# A nanobody against an SHSP domain protein from Ericales

The target, an SHSP domain-containing protein from Ericales (possibly a single domain of it), has the sequence: MGNLQGTFSAAVVLSGSAAIGKNGPIVGLVDMGESGDCYFFRVALPGVRRDTDDFTCKIESNGKVKIAGITTTGEKTVYKNHHKFEMLSANLCPPGHFSISFKLPGPVNQFQFSGNLGADGILEGVIKKS

The starting binder is a nanobody (VHH) with the sequence: EVQLVESGGGLVQTGDSLRLSCAASGSSSDISQMAWFRQAPGKQRELVARVYPGNITEYADFAKVRFTISRDTAKQTVYLQMSSLRPEDTAVYYCAVRGSLRSYWGQGTQVTVSS

A model of the two together, with the target as the first chain:
């Protein structure tokens, strides 16, 4: 299970849906869905910086989606609640620029897209088929 | 330089709706995000909703169900449609936009919800 750098280590036990996932970069896991006239997608973007001009989502008429931004997780020092923490592990996505590309099953009308970036770090998008 | 003009605030009753508007003008070709914040008396300013380029939205928990942010890119205008208003929504509502170098803020518009 999750091993750590440095002198501290804690066992992590996963069960239920948490145990089904794969190890790897947390940012960029994608699920897709389809209705009669729309595609739907979910993209995992935990730790994506929101209050800057770095976050973009571009959709092409052929169904290609490109999401780019900056992650802020994985840093070695965290300032939270008036404390300075030195991180003992670094299993989350490192801080820095990222890009995620994927293709929807078919062509789309890129002008009929709406998305929502939730507090849980999940971007949901709905886009009309062309 | 970006200038922001807010409108649509006022005094309403519990359960009413209001639509706030904020128009951005000036050298604004680099505006990326537009947002609404609010500040109640004695409290810190808090995010209500934000719209990113490409029609992607973000909402505070209290706003998810009752408020809708939207953007008219041709007019460089952001809207906040508020429904089912409650007395705890009473605050000054501020428009904010993010340019490439800094954020710009409006003067605020007062929303008062009476019981």
């Amino acid at each position: 299970m999750g091993n750590l750098q440095g002198t501290f280590s804690a066992a992590v036990v996963l069960s239920g849906s948490a145990a089904i996932g794969k190890n790897g970069p947390i940012v960029g896991l994608v699920d897709m869905g389809e209705s009669g006239d729309c595609y739907f997608f979910r993209v995992a973007l935990p730790g994506v910086r929101r209050d800057t001009d770095d976050f973009t989502c571009k959709i092409e008429s052929n169904g290609k989606v490109k999401i780019a931004g900056i992650t802020t997780t994985g840093e070695k020092t965290v300032y939270k609640n008036h404390h300075k923490f030195e991180m003992l592990s670094a299993n989350l996505c490192p801080p820095g620029h990222f890009s995620i590309s994927f293709k929807l099953p078919g062509p789309v009308n890129q002008f009929q897209f709406s998305g929502n970036l939730g507090a849980d770090g999940i971007l949901e998008g709905v886009i009309k088929k062309s | 330089e970006v200038q922001l003009v807010e409108s649509g605030g006022g005094l309403v009753q519990t359960g009413d709706s209001l639509r706030l508007s904020c128009a951005a003008s000036g050298s604004s070709s680099d505006i990326s995000q537009m947002a609404w914040f609010r500040q109640a008396p004695g409290k810190q300013r808090e995010l209500v909703a934000r719209v990113y380029p490409g029609n992607i939205t973000e909402y505070a928990d209290f706003a998810k169900v009752r408020f809708t942010i939207s953007r008219d890119t041709a007019k460089q205008t952001v809207y906040l449609q508020m429904s089912s208003l409650r007395p705890e929504d009473t605050a000054v509502y501020y428009c904010a936009v993010r340019g490439s170098l800094r954020s710009y803020w409006g003067q605020g518009t007062q929303v008062t919800v009476s019981s």

Residues are numbered sequentially along each chain, not by an antibody scheme. All structures and binding changes described here are computed, with none measured in the laboratory.

## The site

The target presents a loop bearing R50, D51, T52, D53 and F55, beside strand residues that include C57, F113 to L117, and L123. In the starting model, the binder's N55 and T57 form backbone hydrogen bonds with the strand at G115 and L117, while its I56 fits among target F55, C57, F113, G115, N116 and L123. Binder Y52 and E58 engage target R50, and binder S32 and Q33, in CDR1, meet the loop.

Each variant is compared with the parent sequence, meaning the best design up to that point.

## The periphery of CDR2 and CDR3

If the binder undergoes P53L and Y59G, its complex is predicted to form far less readily. In the parent sequence, binder P53 has no steady target contact and Y59 only grazes target N116, yet the variant has no reliable pose. Both edits add backbone freedom and may loosen CDR2, though their effects cannot be separated.

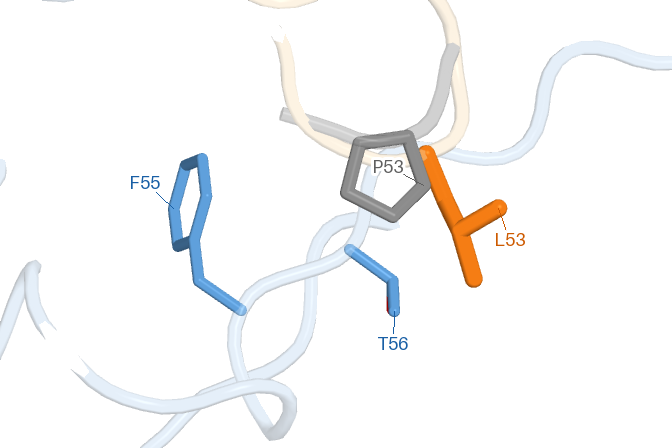
P53L near target F55 and T56, with the old side chain in gray, the new one in orange and target residues in blue. Dashes in these pictures mark polar contacts in a single prediction; the text counts only contacts that most of the models share.

As a variant of the parent sequence, E58Y with S100E is a much weaker predicted binder. Binder E58 forms a salt bridge with target R50, which neutral tyrosine cannot keep, and S100 just brushes target D53, which might repel a glutamate. Either edit could explain why the model finds no convincing placement.

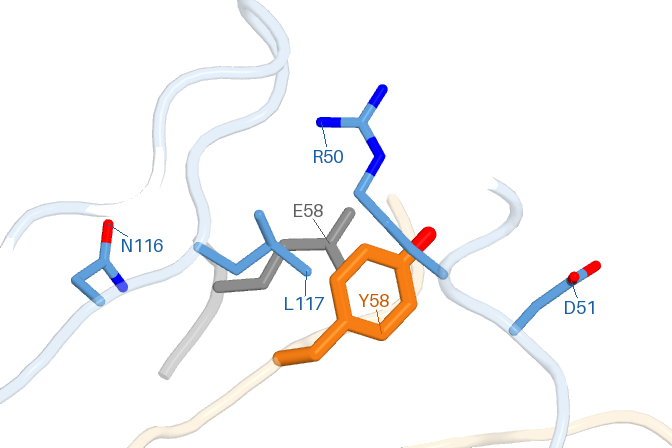
E58Y with target R50, D51, N116 and L117.

Relative to the parent sequence, S100R greatly weakens the modelled association. Arginine might seem a natural partner for target D53, but the serine's faint contact gives way to an uncertain pose. The contacts do not explain this loss. A nearby opposite charge is evidently not enough.

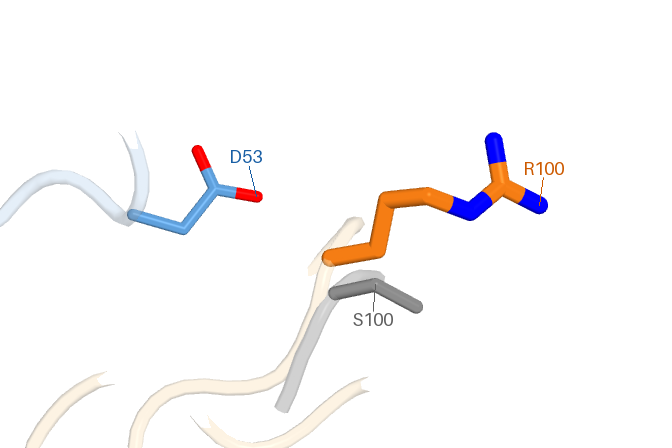
S100R beside target D53.

## CDR2 along the target's strands

The likely effect of Y52F with I56V is that binding stays about the same. Binder F52 loses the tyrosine's hydrogen bond to the backbone of target R50 but still lies against R50, F55 and L117. V56 keeps all of the isoleucine's neighbors, while binder N55 loses its packing against target S114. Nonpolar fit seems to matter more here than the hydroxyl or the extra carbon. The parent sequence is retained.

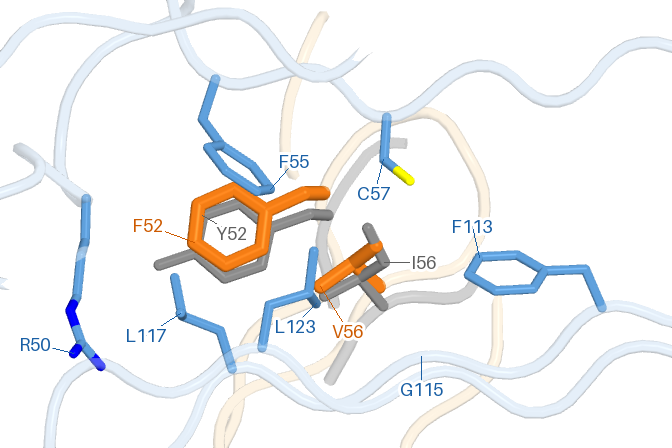
I56V and Y52F among target R50, F55, C57, F113, G115, L117 and L123.

The variant carrying E58Q and R98V is predicted to bind the target less well than the parent sequence, and its pose is unresolved. Glutamine keeps the shape of binder E58 but lacks the charge that pairs with target R50. Valine removes a positive charge from binder position 98, which lightly touches target D51, T52 and D53. Lost electrostatic attraction is plausible at either place.

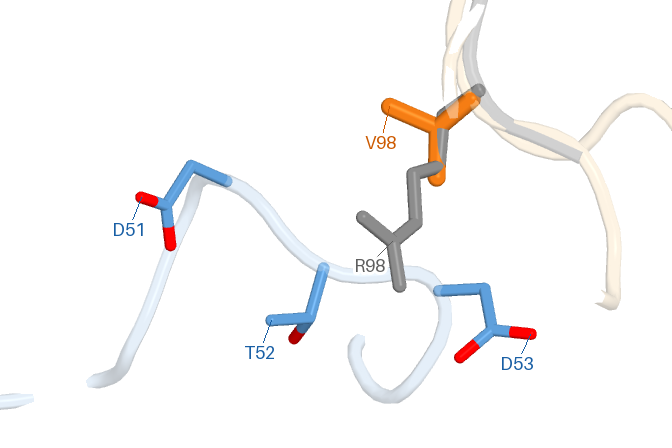
R98V near target D51, T52 and D53, with the variant laid onto the earlier design's pose.

If the binder takes on Y52Q and E58Y, the complex is expected to form much less readily. No dependable pose emerges. Both of these binder side chains hold target R50 in the parent sequence, so the variant gives up the salt bridge along with the ring that also covers target F55 and L117.

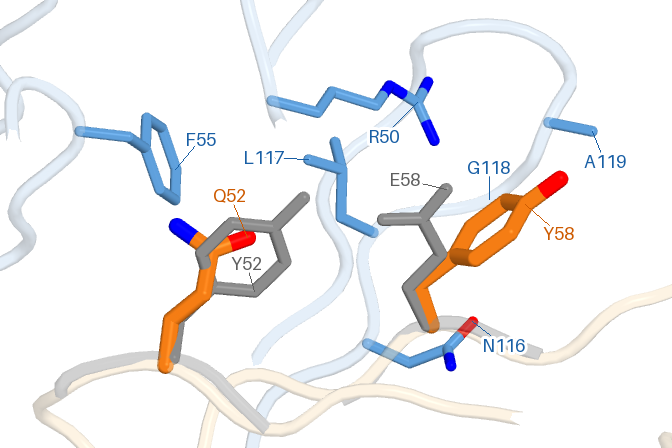
Y52Q and E58Y with target R50, F55, N116, L117, G118 and A119, the variant laid onto the earlier design's pose.

As a variant of the parent sequence, Y52L with Y59D is a far weaker binder in the prediction, again without a settled pose. Leucine is nonpolar but may not replace a flat ring against target R50, F55 and L117, which would fit the tolerance of phenylalanine. The new charge at binder position 59, near target N116, could equally be responsible.

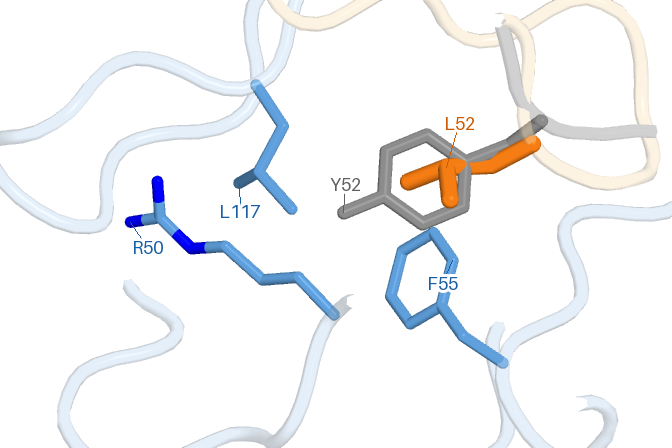
Y52L against target R50, F55 and L117.

Relative to the parent sequence, Y59N with S100L sharply weakens the computed association. The original binder residues make only glancing contact with target N116 and D53, respectively, so lost contacts hardly explain why the pose becomes uncertain. Y59 may support the nanobody's own structure, or leucine may sit poorly beside the acidic loop.

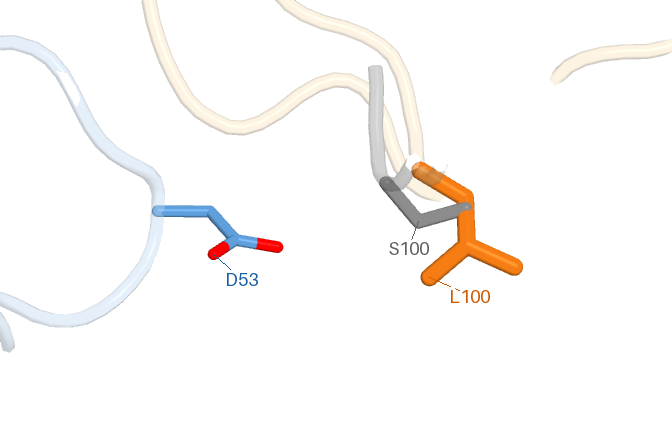
S100L near target D53, with the variant laid onto the earlier design's pose.

The likely effect of I56F with Y59Q is that binding gets much weaker, and the model cannot place this variant with confidence. Binder I56 is closely surrounded by target F55, C57, F113 and L123, in a space that accepts valine but may be too tight for phenylalanine. Y59 and its light contact with target N116 also change, so crowding remains an inference.

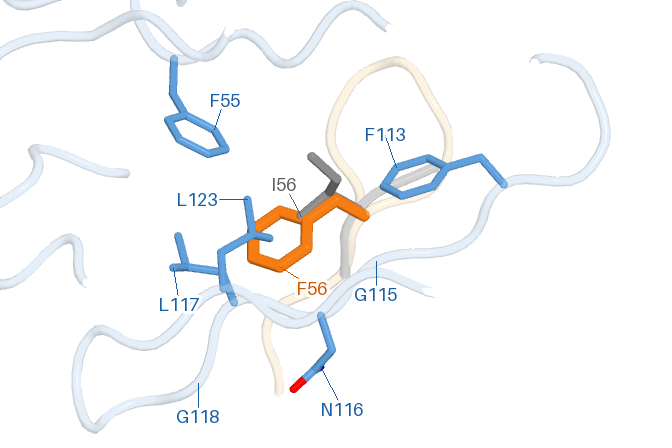
I56F among target F55, F113, G115, N116, L117, G118 and L123, with the variant laid onto the earlier design's pose.

The G54P variant is a better predicted binder than the parent sequence. The binder's glycine scarcely reaches target F113, whereas proline rests on both C57 and F113, although binder I56 loses its packing against target F55. The ring adds nonpolar surface and probably stiffens the CDR2 turn. This variant becomes the parent sequence.

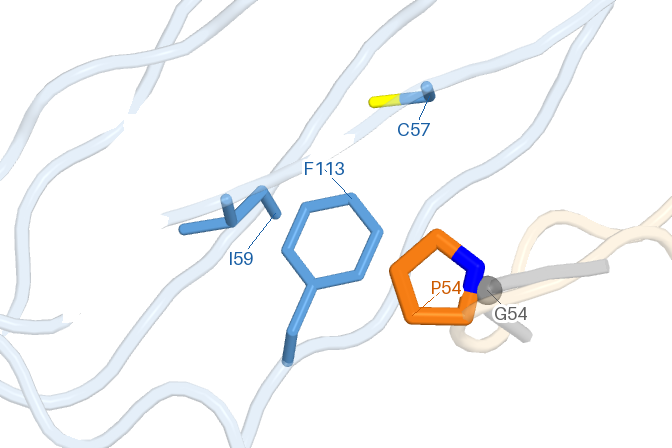
G54P with target C57, I59 and F113.

## CDR1 and CDR3 at the acidic loop

If the binder undergoes S32H and L101D, its complex is predicted to form more readily. In the current parent sequence, binder S32 only skims target D53. Histidine packs against that residue and reaches far enough to hydrogen bond with the backbone of target F55. Binder position 101 has no steady contact before or after, so histidine is the more visible explanation, though this pair does not isolate it. Both edits are carried forward.

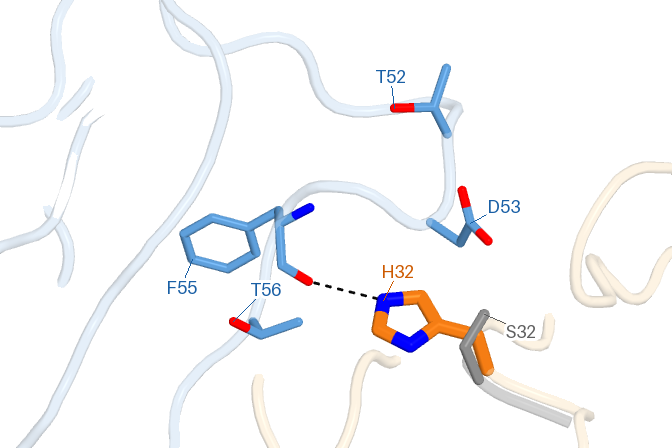
S32H with target T52, D53, F55 and T56.

As a variant of the parent sequence, H32N with S100Y is a weaker modelled binder. Binder N32 still lies against target D53 but lacks the hydrogen bond to F55, while Y100, like the serine, hardly touches D53. The missing bond is a plausible cause, though the tyrosine may contribute.

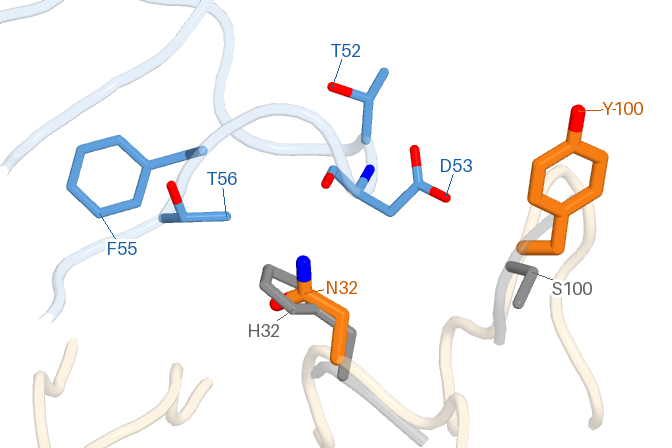
H32N and S100Y near target T52, D53, F55 and T56.

Relative to the parent sequence, Q33Y with S100G strengthens the predicted association. Binder Q33 hydrogen bonds to the backbone of target R50 and T52. Tyrosine instead bonds to the backbone of D51 and lays its ring against D51 and T52. The backbones of binder G100 and D101 now both hydrogen bond to target D53, even though this puts the like charges of D101 and D53 close together. Glycine may let CDR3 approach more closely, but the gain belongs to the pair, which enters the parent sequence.

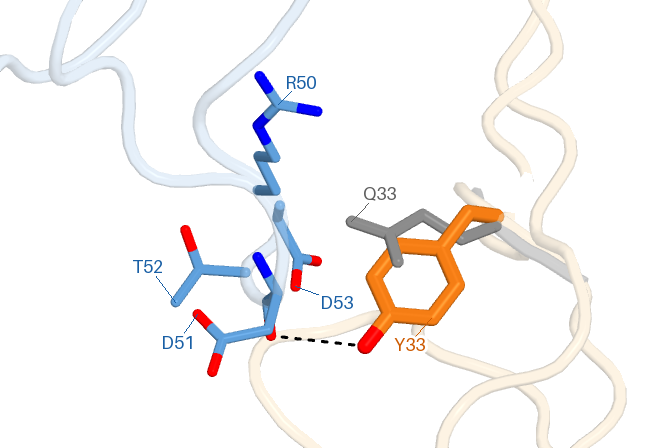
Q33Y with target R50, D51, T52 and D53.

The likely effect of H32S with P54G is that binding gets far weaker. Binder S32 keeps contact with target D53 but loses the bond to F55, and G54 only brushes target C57 and F113. Other contacts shift too. Binder Y33 bonds to the side chain of target D51 instead of its backbone, and binder R98 gains a salt bridge to D51. The binder's R50 moves from target D51 to the target's own R50, while binder I56 loses contact with target N116.

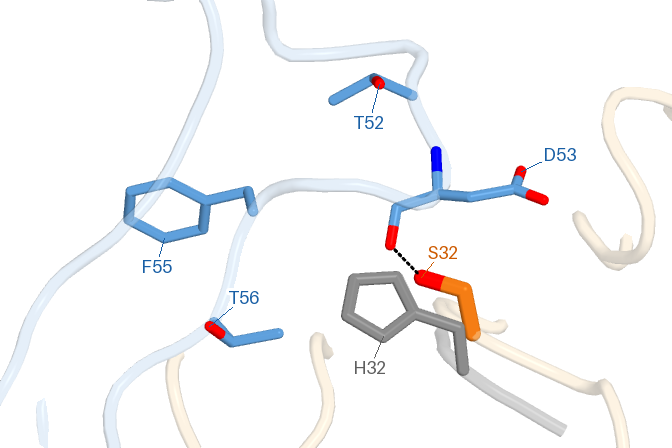
H32S, one of the two edits, with target T52, D53, F55 and T56.

The variant with H32S alone is predicted to bind less well than the parent sequence. Serine again touches target D53 without bonding to the backbone of F55, which isolates a contribution from the binder's histidine. The loss is smaller than with P54G added, suggesting that the proline contributes as well. The parent sequence is retained.

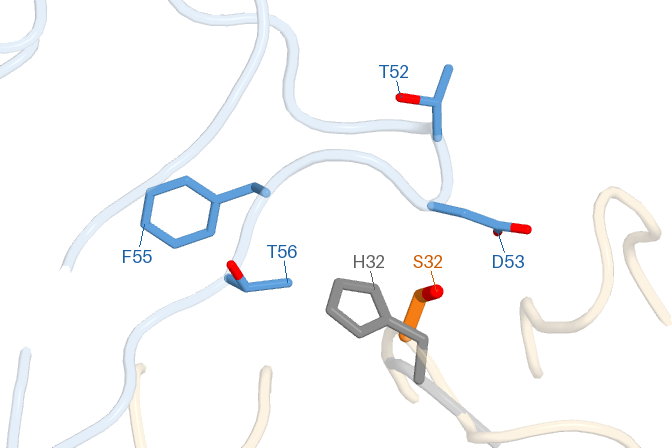
H32S alone with target T52, D53, F55 and T56.

## The assembled interface

The best design overall carries S32H, Q33Y, G54P, S100G and L101D. It has a confidently modelled interface and is predicted to bind far better than the starting nanobody.

Its sequence is: EVQLVESGGGLVQTGDSLRLSCAASGSSSDIHYMAWFRQAPGKQRELVARVYPPNITEYADFAKVRFTISRDTAKQTVYLQMSSLRPEDTAVYYCAVRGGDRSYWGQGTQVTVSS

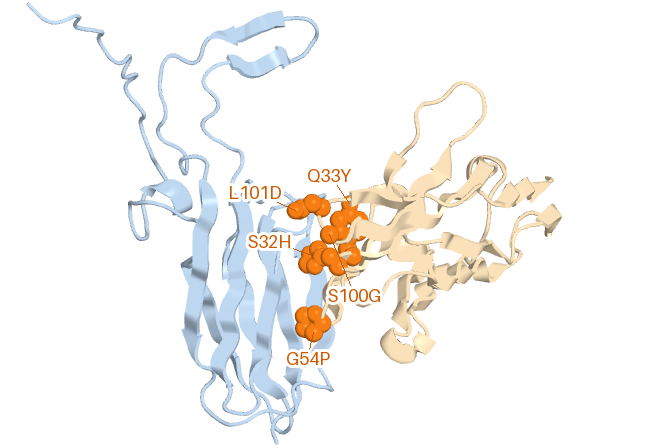
The whole final complex, with the target in pale blue, the binder in pale orange and side chains that differ from the start as orange spheres.

Along the target's strands, the predictions favor a CDR2 that keeps the backbone pairing of N55 and T57, with proline at binder position 54 against target C57 and F113, and isoleucine or valine at 56. Near target R50, they favor an aromatic ring at binder position 52 and glutamate at 58. At the acidic loop, they favor histidine at binder position 32, reaching the backbone of target F55, and tyrosine at 33 together with glycine at 100. Binder R98 completes this edge in the final model with a salt bridge to target D53.

The predictions disfavor serine at binder position 32, glycine at 54 and arginine at 100. On the less certain evidence of paired edits, they also argue against other large side chains at 100, phenylalanine at 56, and loss of the ring at 52 or the charge at 58. Binder P53 and Y59 hardly engage the target, but every variant that replaces them fares much worse, so both are best kept.